Scientist: The surface this minibinder covers on its target, an endolysin, runs across helices, short strands and loops, mixing nonpolar patches with charged side chains.

The target sequence is MLYSLQTKWLLLHLLLVSISVLVHGKRNVKASKEAIRLIKHHEGVRNKPYKCPAGLFTVGVGHLIGDGKTLPPEWNRTFTNEEIDGILKHDLNRFELGIHKMLPNVPLRQHEFDALVSFCFNLGLGCFQRSTIRQALLRGDKEAAMESLVKYCKAGGKILKGLQNRRLDERRLFLGV

The starting binder is MIQSVAFEVGGVRYRVITDEGKVYLQAIDDDDDPGSFVFVEVDPENVKAQAEARARYVRERRR

Structure prediction before any mutation:
């Protein structure tokens, strides 16, 4: 009575749905190398420590070394591209988690997620949280989201060419083109 | 151009970038900071001072 054939099929179906949700959720938790490539392309890569315009010790893709005021000996070296990618992946963790929290139950393909990671890494999670991009995604309107995203390219009312180019690349990645 | 970097001043996170020889500063915190998505042109000689003034302004507005 407790284990009819229909009950076994229902339990198997619920298990398979649960596994599918877990697998798909985990696929969207991490930025892929597509996001890393796009971020590195637009922000550049420095394999040796340098001082940023604020006078702080920095390396890789905008990674601040400690508080940036001193350069520890273990950091005073040339880094491999693999090490730089590892540093960037670690720095991306909070953006990956933040996007997941801000887009509950919004299905995203990997390249769509990657584009949003690049956007949030550049302009911040607060910007994304308040954006019409997020609002459009929450209602399932990915086309409107991408029309909104390309508008986030200004400083002081002026279009910055570098930001505009980055937004266009992020839209292309999102749309799969 | 000079690659961007994120840093923190007074509890507020910033990003500095260079574009066509000009330097821009943006708050990149994920909180209710209304300036977190706006790049503001800054004098390269005064990036730290501009960031600290911004951080003080943000803290005072949050009270």
């Amino acid at each position: 009575m407790l284990y009819s054939l229909q009950t076994k099929w229902l339990l198997l179906h619920l298990l398979l749905v649960s596994i599918s949700v877990l697998v798909h959720g985990k696929r969207n938790v991490k930025a892929s190398k597509e996001a890393i490539r796009l971020i590195k392309h637009h922000e550049g890569v420095r394999n040796k420590p340098y001082k940023c315009p604020a006078g702080l010790f920095t390396v890789g893709v905008g990674h601040l070394i400690g508080d940036g005021k001193t350069l520890p000996p273990e950091w005073n070296r040339t880094f491999t591209n693999e090490e730089i990618d590892g540093i960037l992946k670690h720095d991306l963790n909070r953006f990956e988690l933040g996007i997941h929290k801000m887009l509950p139950n919004v299905p995203l393909r990997q390249h769509e997620f990657d584009a949003l990671v690049s956007f949030c890494f550049n302009l911040g999670l607060g910007c994304f949280q308040r954006s019409t991009i997020r609002q459009a995604l929450l209602r399932g309107d990915k086309e409107a989201a991408m029309e909104s995203l390309v508008k986030y390219c200004k400083a002081g009312g002026k279009i910055l060419k570098g930001l505009q180019n980055r937004r266009l690349d992020e839209r292309r990645l999102f749309l799969g083109v | 151009m000079i690659q961007s970097v994120a840093f923190e001043v007074g509890g507020v996170r910033y990003r500095v970038i260079t574009d066509e020889g000009k330097v821009y500063l943006q708050a990149i915190d994920d909180d209710d900071d209304p300036g977190s998505f706006v790049f503001v042109e800054v004098d390269p000689e005064n990036v730290k001072a501009q960031a600290e003034a911004r951080a003080r302004y943000v803290r005072e507005r949050r009270r």

Colleague: Every structure and outcome we discuss is computed, not measured. The starting design is our first running best.

Scientist: Take the binder mutant A6→Y, Y24→M and S36→E. A6 grazes target L64, Y24 rests against target A155 and L160, and S36 hydrogen-bonds to target R130. What happens?

Colleague: The combination is predicted to be harmful and is dropped. It has no reliable placement on the target. Crowding by the new tyrosine or loss of the old ring could be responsible, but neither is isolated.

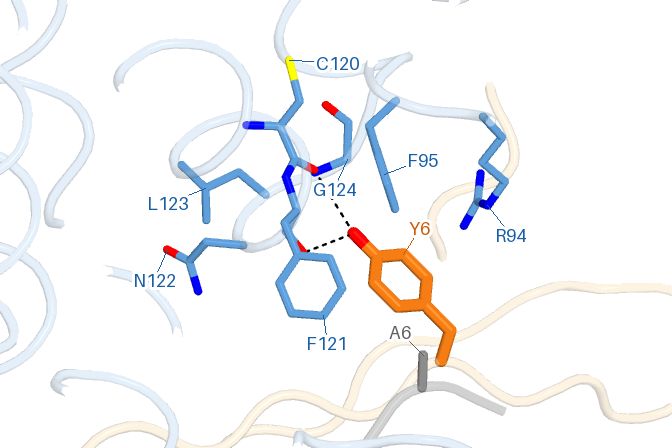
A6→Y near target F121, N122 and L123, with the old side chain gray, the new one orange and target residues blue. Only one of the repeated predictions is pictured each time, with dashes for its possible hydrogen bonds; only those that persist from model to model count as bonds in the text.

Scientist: What about R13→M, Y24→V and F39→L? R13 sits near the similarly charged target R94, Y24 meets target A155 and L160, and F39 contacts target L123 and A155.

Colleague: Harmful, by prediction, with the pose left uncertain. Shrinking both aromatic residues may cost more than relieving repulsion gains, though we cannot apportion blame.

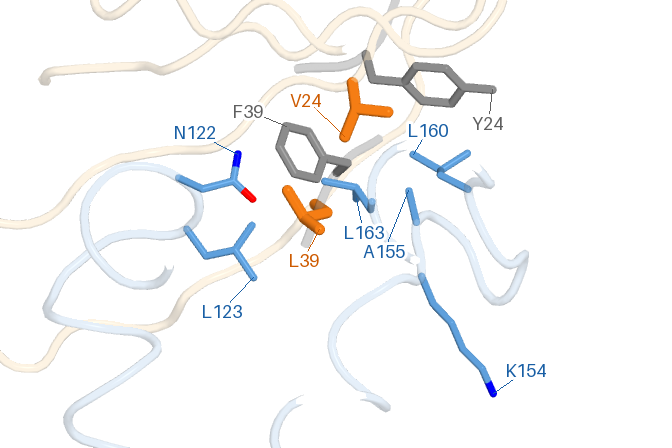
F39→L and Y24→V with target L123, A155 and L160.

Scientist: Loop residue D31 hydrogen-bonds through its backbone to target R130. How does D31→M fare?

Colleague: It is predicted to be harmless, with no gain, so D31 stays. Methionine reaches target M102 and Q129, and binder R15 meets target N122, perhaps offsetting the lost bond.

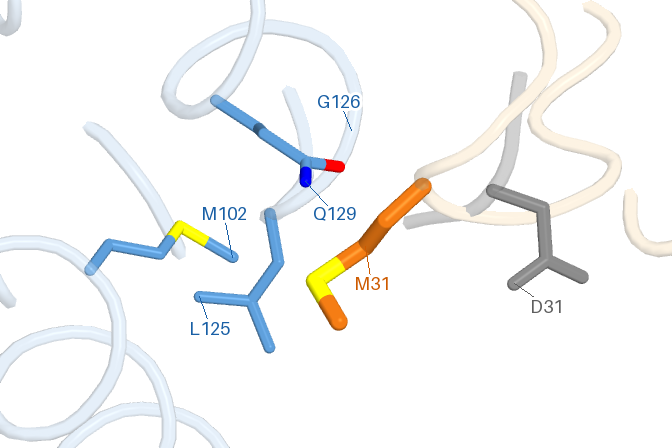
D31→M with target M102 and Q129.

Scientist: And K48→A, in the binder's helix, where lysine only brushes target A54?

Colleague: The prediction is again harmless, and we keep the running best. Alanine makes no lasting contact, while binder R15 again meets target N122. The lysine apparently contributes little.

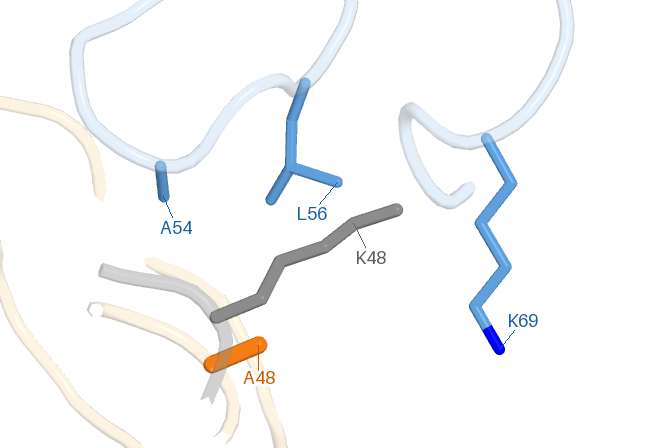
K48→A with target A54, L56 and K69.

Scientist: Suppose we pair Q3→E with Y24→S. Q3 lightly touches target E43, R46 and Y50, while Y24 covers target A155 and L160.

Colleague: That pair is predicted to be harmful, leaving no dependable pose. Every mutant replacing Y24 has suffered, which suggests its ring matters, but each carries other substitutions.

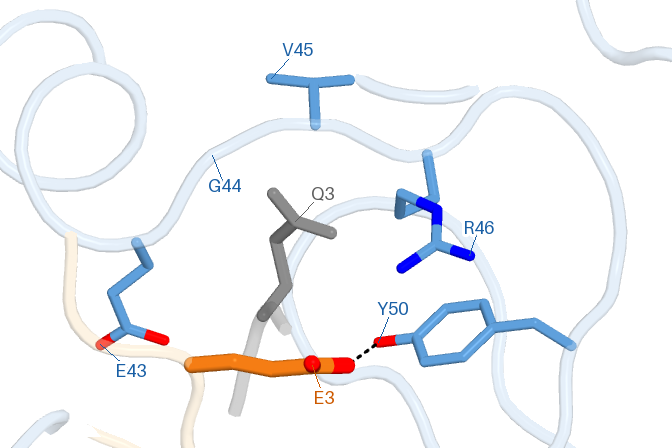
Q3→E with target E43, R46 and Y50.

Scientist: Consider F7→R, D19→E and I28→S. F7 lies against target A54, L56 and L64, D19 skims target L160, K161 and G162, and I28 has no consistent partner.

Colleague: Together they are predicted to be harmful, and the binder's position becomes unclear. Placing arginine's charge on a nonpolar patch is a plausible cause, though the other substitutions may contribute.

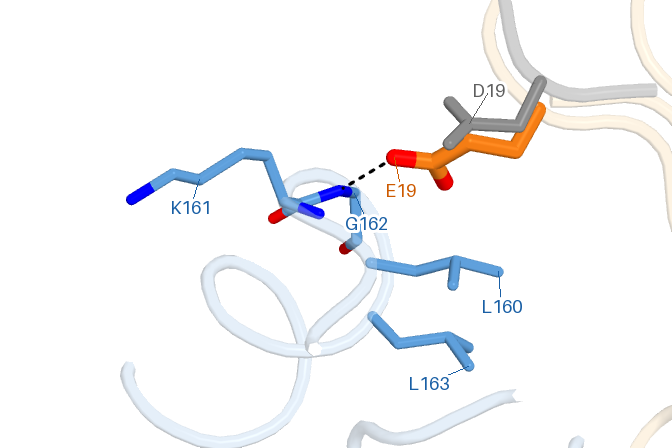
D19→E with target L160, K161, G162 and L163.

Scientist: V16 sits against target P53. What does V16→I do?

Colleague: It comes out harmless in the prediction and is not adopted. Isoleucine keeps that contact and adds target A54, so there seems to be room for extra bulk but little reward.

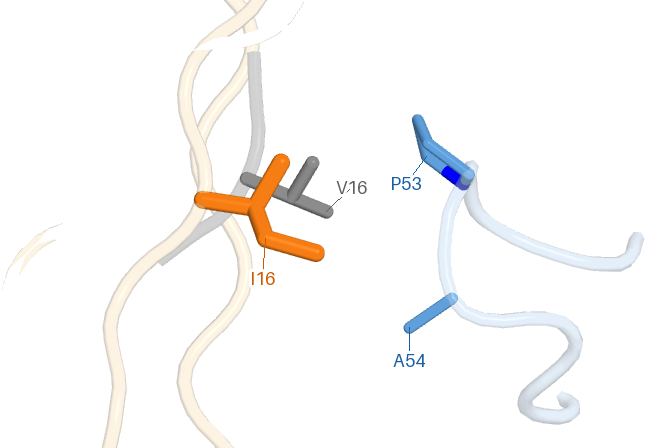
V16→I with target P53 and A54.

Scientist: What of P44→I, where the binder's proline hardly reaches target P53?

Colleague: It is predicted to be harmful, with no trustworthy pose. So faint a contact doesn't explain that. Proline restricts the backbone and may shape the loop leading into the binder's helix.

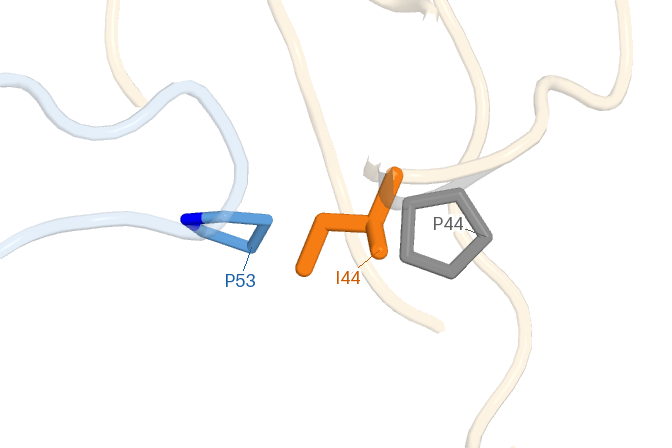
P44→I with target P53.

Scientist: Binder K22 lies near another positive residue, target K158. How about K22→L?

Colleague: The prediction marks it harmful, and the placement is again unresolved. Removing a possible repulsion is not enough, and the contacts offer no explanation.

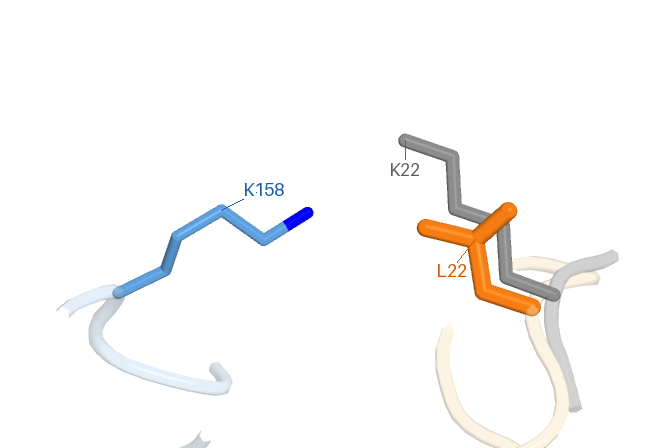
K22→L with target K158.

Scientist: Now take V5→I with P34→G. V5 nestles against target C52 and G62, and P34 grazes target R130.

Colleague: This mutant is predicted to be harmless but no better, so we leave it. Isoleucine keeps valine's partners, and glycine skims target G126, C127 and R130. Binder S4 gains a hydrogen bond to the backbone of target N122, while binder V16 loses target P53, possibly an even trade.

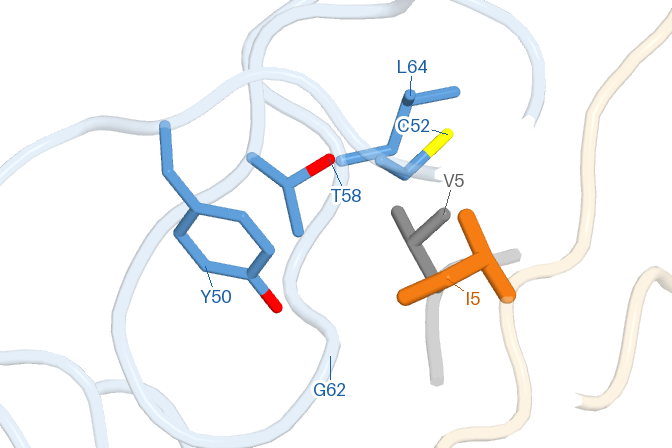
V5→I with target C52, T58, G62 and L64.

Scientist: S4, in the binder's first strand, hydrogen-bonds to target E43. What about S4→T?

Colleague: That is predicted to be helpful and becomes the running best. Threonine bonds to target E43 through both backbone and side chain, and bonds to and leans on target N122. The pose shifts: binder D29 forms a salt bridge with target R130, and binder F37 and V38 meet target G156 and L123, respectively. Threonine keeps the hydroxyl while adding a methyl group and a preference for strands, which probably steadies this anchor.

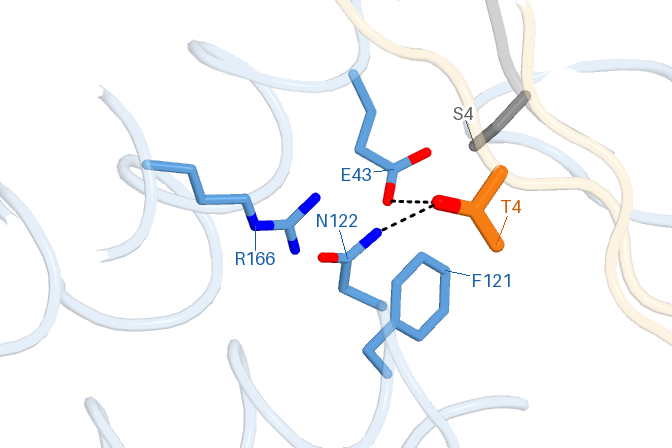
S4→T with target E43 and N122.

Scientist: On that background, G35 lightly touches target K151, Y152 and C153. How does G35→E do?

Colleague: Here it is predicted to be harmful, so glycine stays. Glutamate finds no steady partner, and the new contacts of binder D29, F37 and V38 disappear. Binder R15 gains contacts with target N122 and L123, but binder K22 approaches target K158. This particular loop arrangement may need glycine's flexibility.

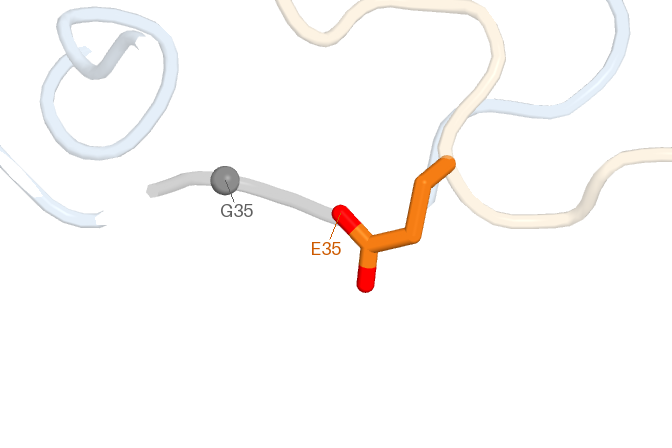
G35→E with the old binder laid onto the new pose, and no target residue close enough to draw.

Scientist: And F39→L alone? F39 now contacts target L123 and L163, and its backbone bonds to that of target G156.

Colleague: Alone it is predicted to be harmless, and the running best stands. Leucine meets target A155 instead. Binder I2 gains target R166, and binder D19 bonds to the backbone of target G162 and L163. Losses seem to balance this, including the bond from binder Q3 to target Y50 and the D29 salt bridge.

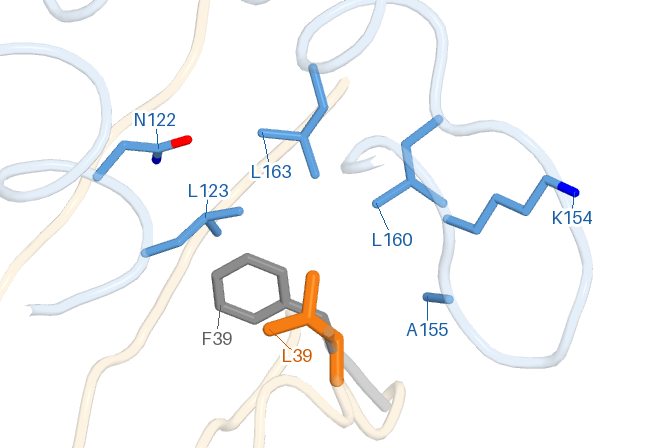
F39→L with target L123, A155 and L163.

Scientist: Suppose F39→L, from those same contacts, comes with Q3→R and K48→M. Q3 touches target E43, Y50 and G62, bonding to Y50 and the E43 backbone. K48 brushes target A54 and K69.

Colleague: The prediction is helpful, and all three enter the running best. The pose shifts, with L39 against target A155, M48 against target L56, and R3 near the positive target R46. Binder I2 gains target R166 and binder D19 engages target G162, while binder R15 loses backbone partners and the D29 salt bridge goes. Methionine plausibly suits the nonpolar L56, but no substitution can claim sole credit.

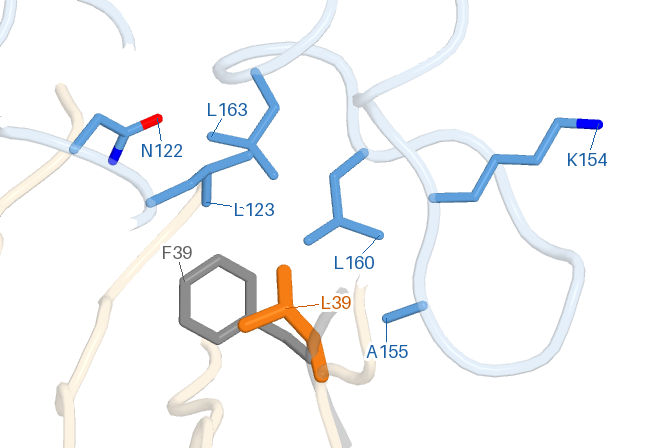
F39→L with target L123, A155 and L163.

Scientist: Binder I2 makes a backbone-to-backbone bond with target H42 and contacts target G162, L163 and R166. What does I2→T bring?

Colleague: It is predicted to be helpful and is carried forward. Threonine retains the H42 bond and the G162 and L163 contacts, and bonds to target R166 through backbone and side chain. It is branched like isoleucine, but its hydroxyl likely suits arginine better.

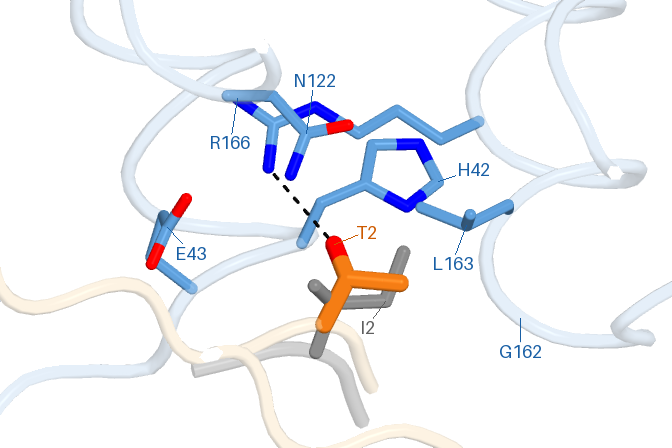
I2→T with target H42, G162, L163 and R166.

Scientist: What about D31→P with G35→E? Neither old residue now has a steady target contact.

Colleague: Together they are predicted to be helpful, and both are kept. The P31 backbone bonds to target R130, binder R15 bonds to the backbone of target N122, and E35 stays unengaged. Proline may stiffen the loop. Glutamate hurt earlier, so its effect probably depends on the pose or its neighbors.

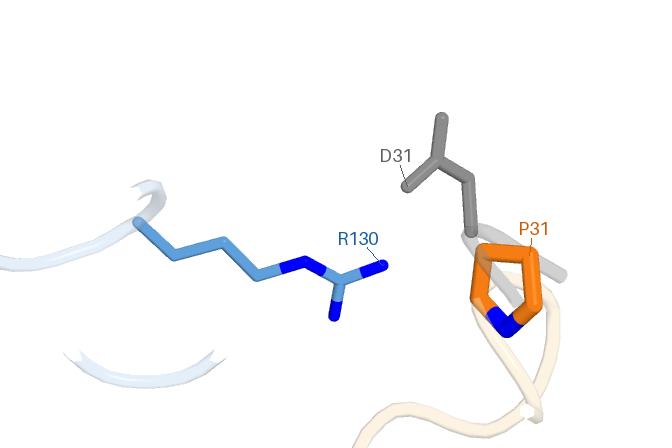
D31→P with target R130.

Scientist: Which design is best overall?

Colleague: The one carrying I2→T, Q3→R, S4→T, D31→P, G35→E, F39→L and K48→M. It is predicted to be far better than the start, with a confidently modelled interface.

Its sequence is MTRTVAFEVGGVRYRVITDEGKVYLQAIDDPDDPESFVLVEVDPENVMAQAEARARYVRERRR

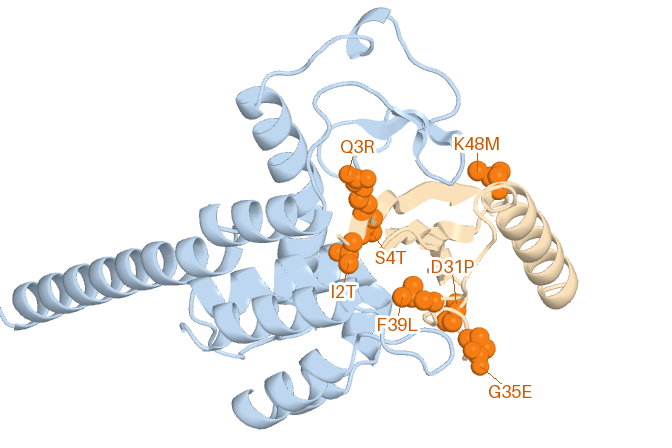
The whole final complex, with the target pale blue, the binder pale orange and side chains that differ from the start as orange spheres.

Scientist: So what does this target want from a binder?

Colleague: The predictions most clearly favor threonines at binder positions 2 and 4, bonding to target H42, E43, N122 and R166. They also favor nonpolar side chains at binder positions 5, 7, 16, 23, 47 and 48, covering the target patch around C52, P53, A54 and L56.

The best model keeps aromatic rings at binder Y24, against target A155 and L160, and at binder F37, against target C127 and R130. Binder R15, D19 and Q26 supply hydrogen bonds to the target's backbone, while binder P31 bonds to target R130.

The predictions argue against leucine at binder position 22 and isoleucine at 44 and, less certainly, against charging F7 or shrinking Y24. They also caution that extra contacts need not improve a design, and that a substitution's effect can depend on the rest of the binder.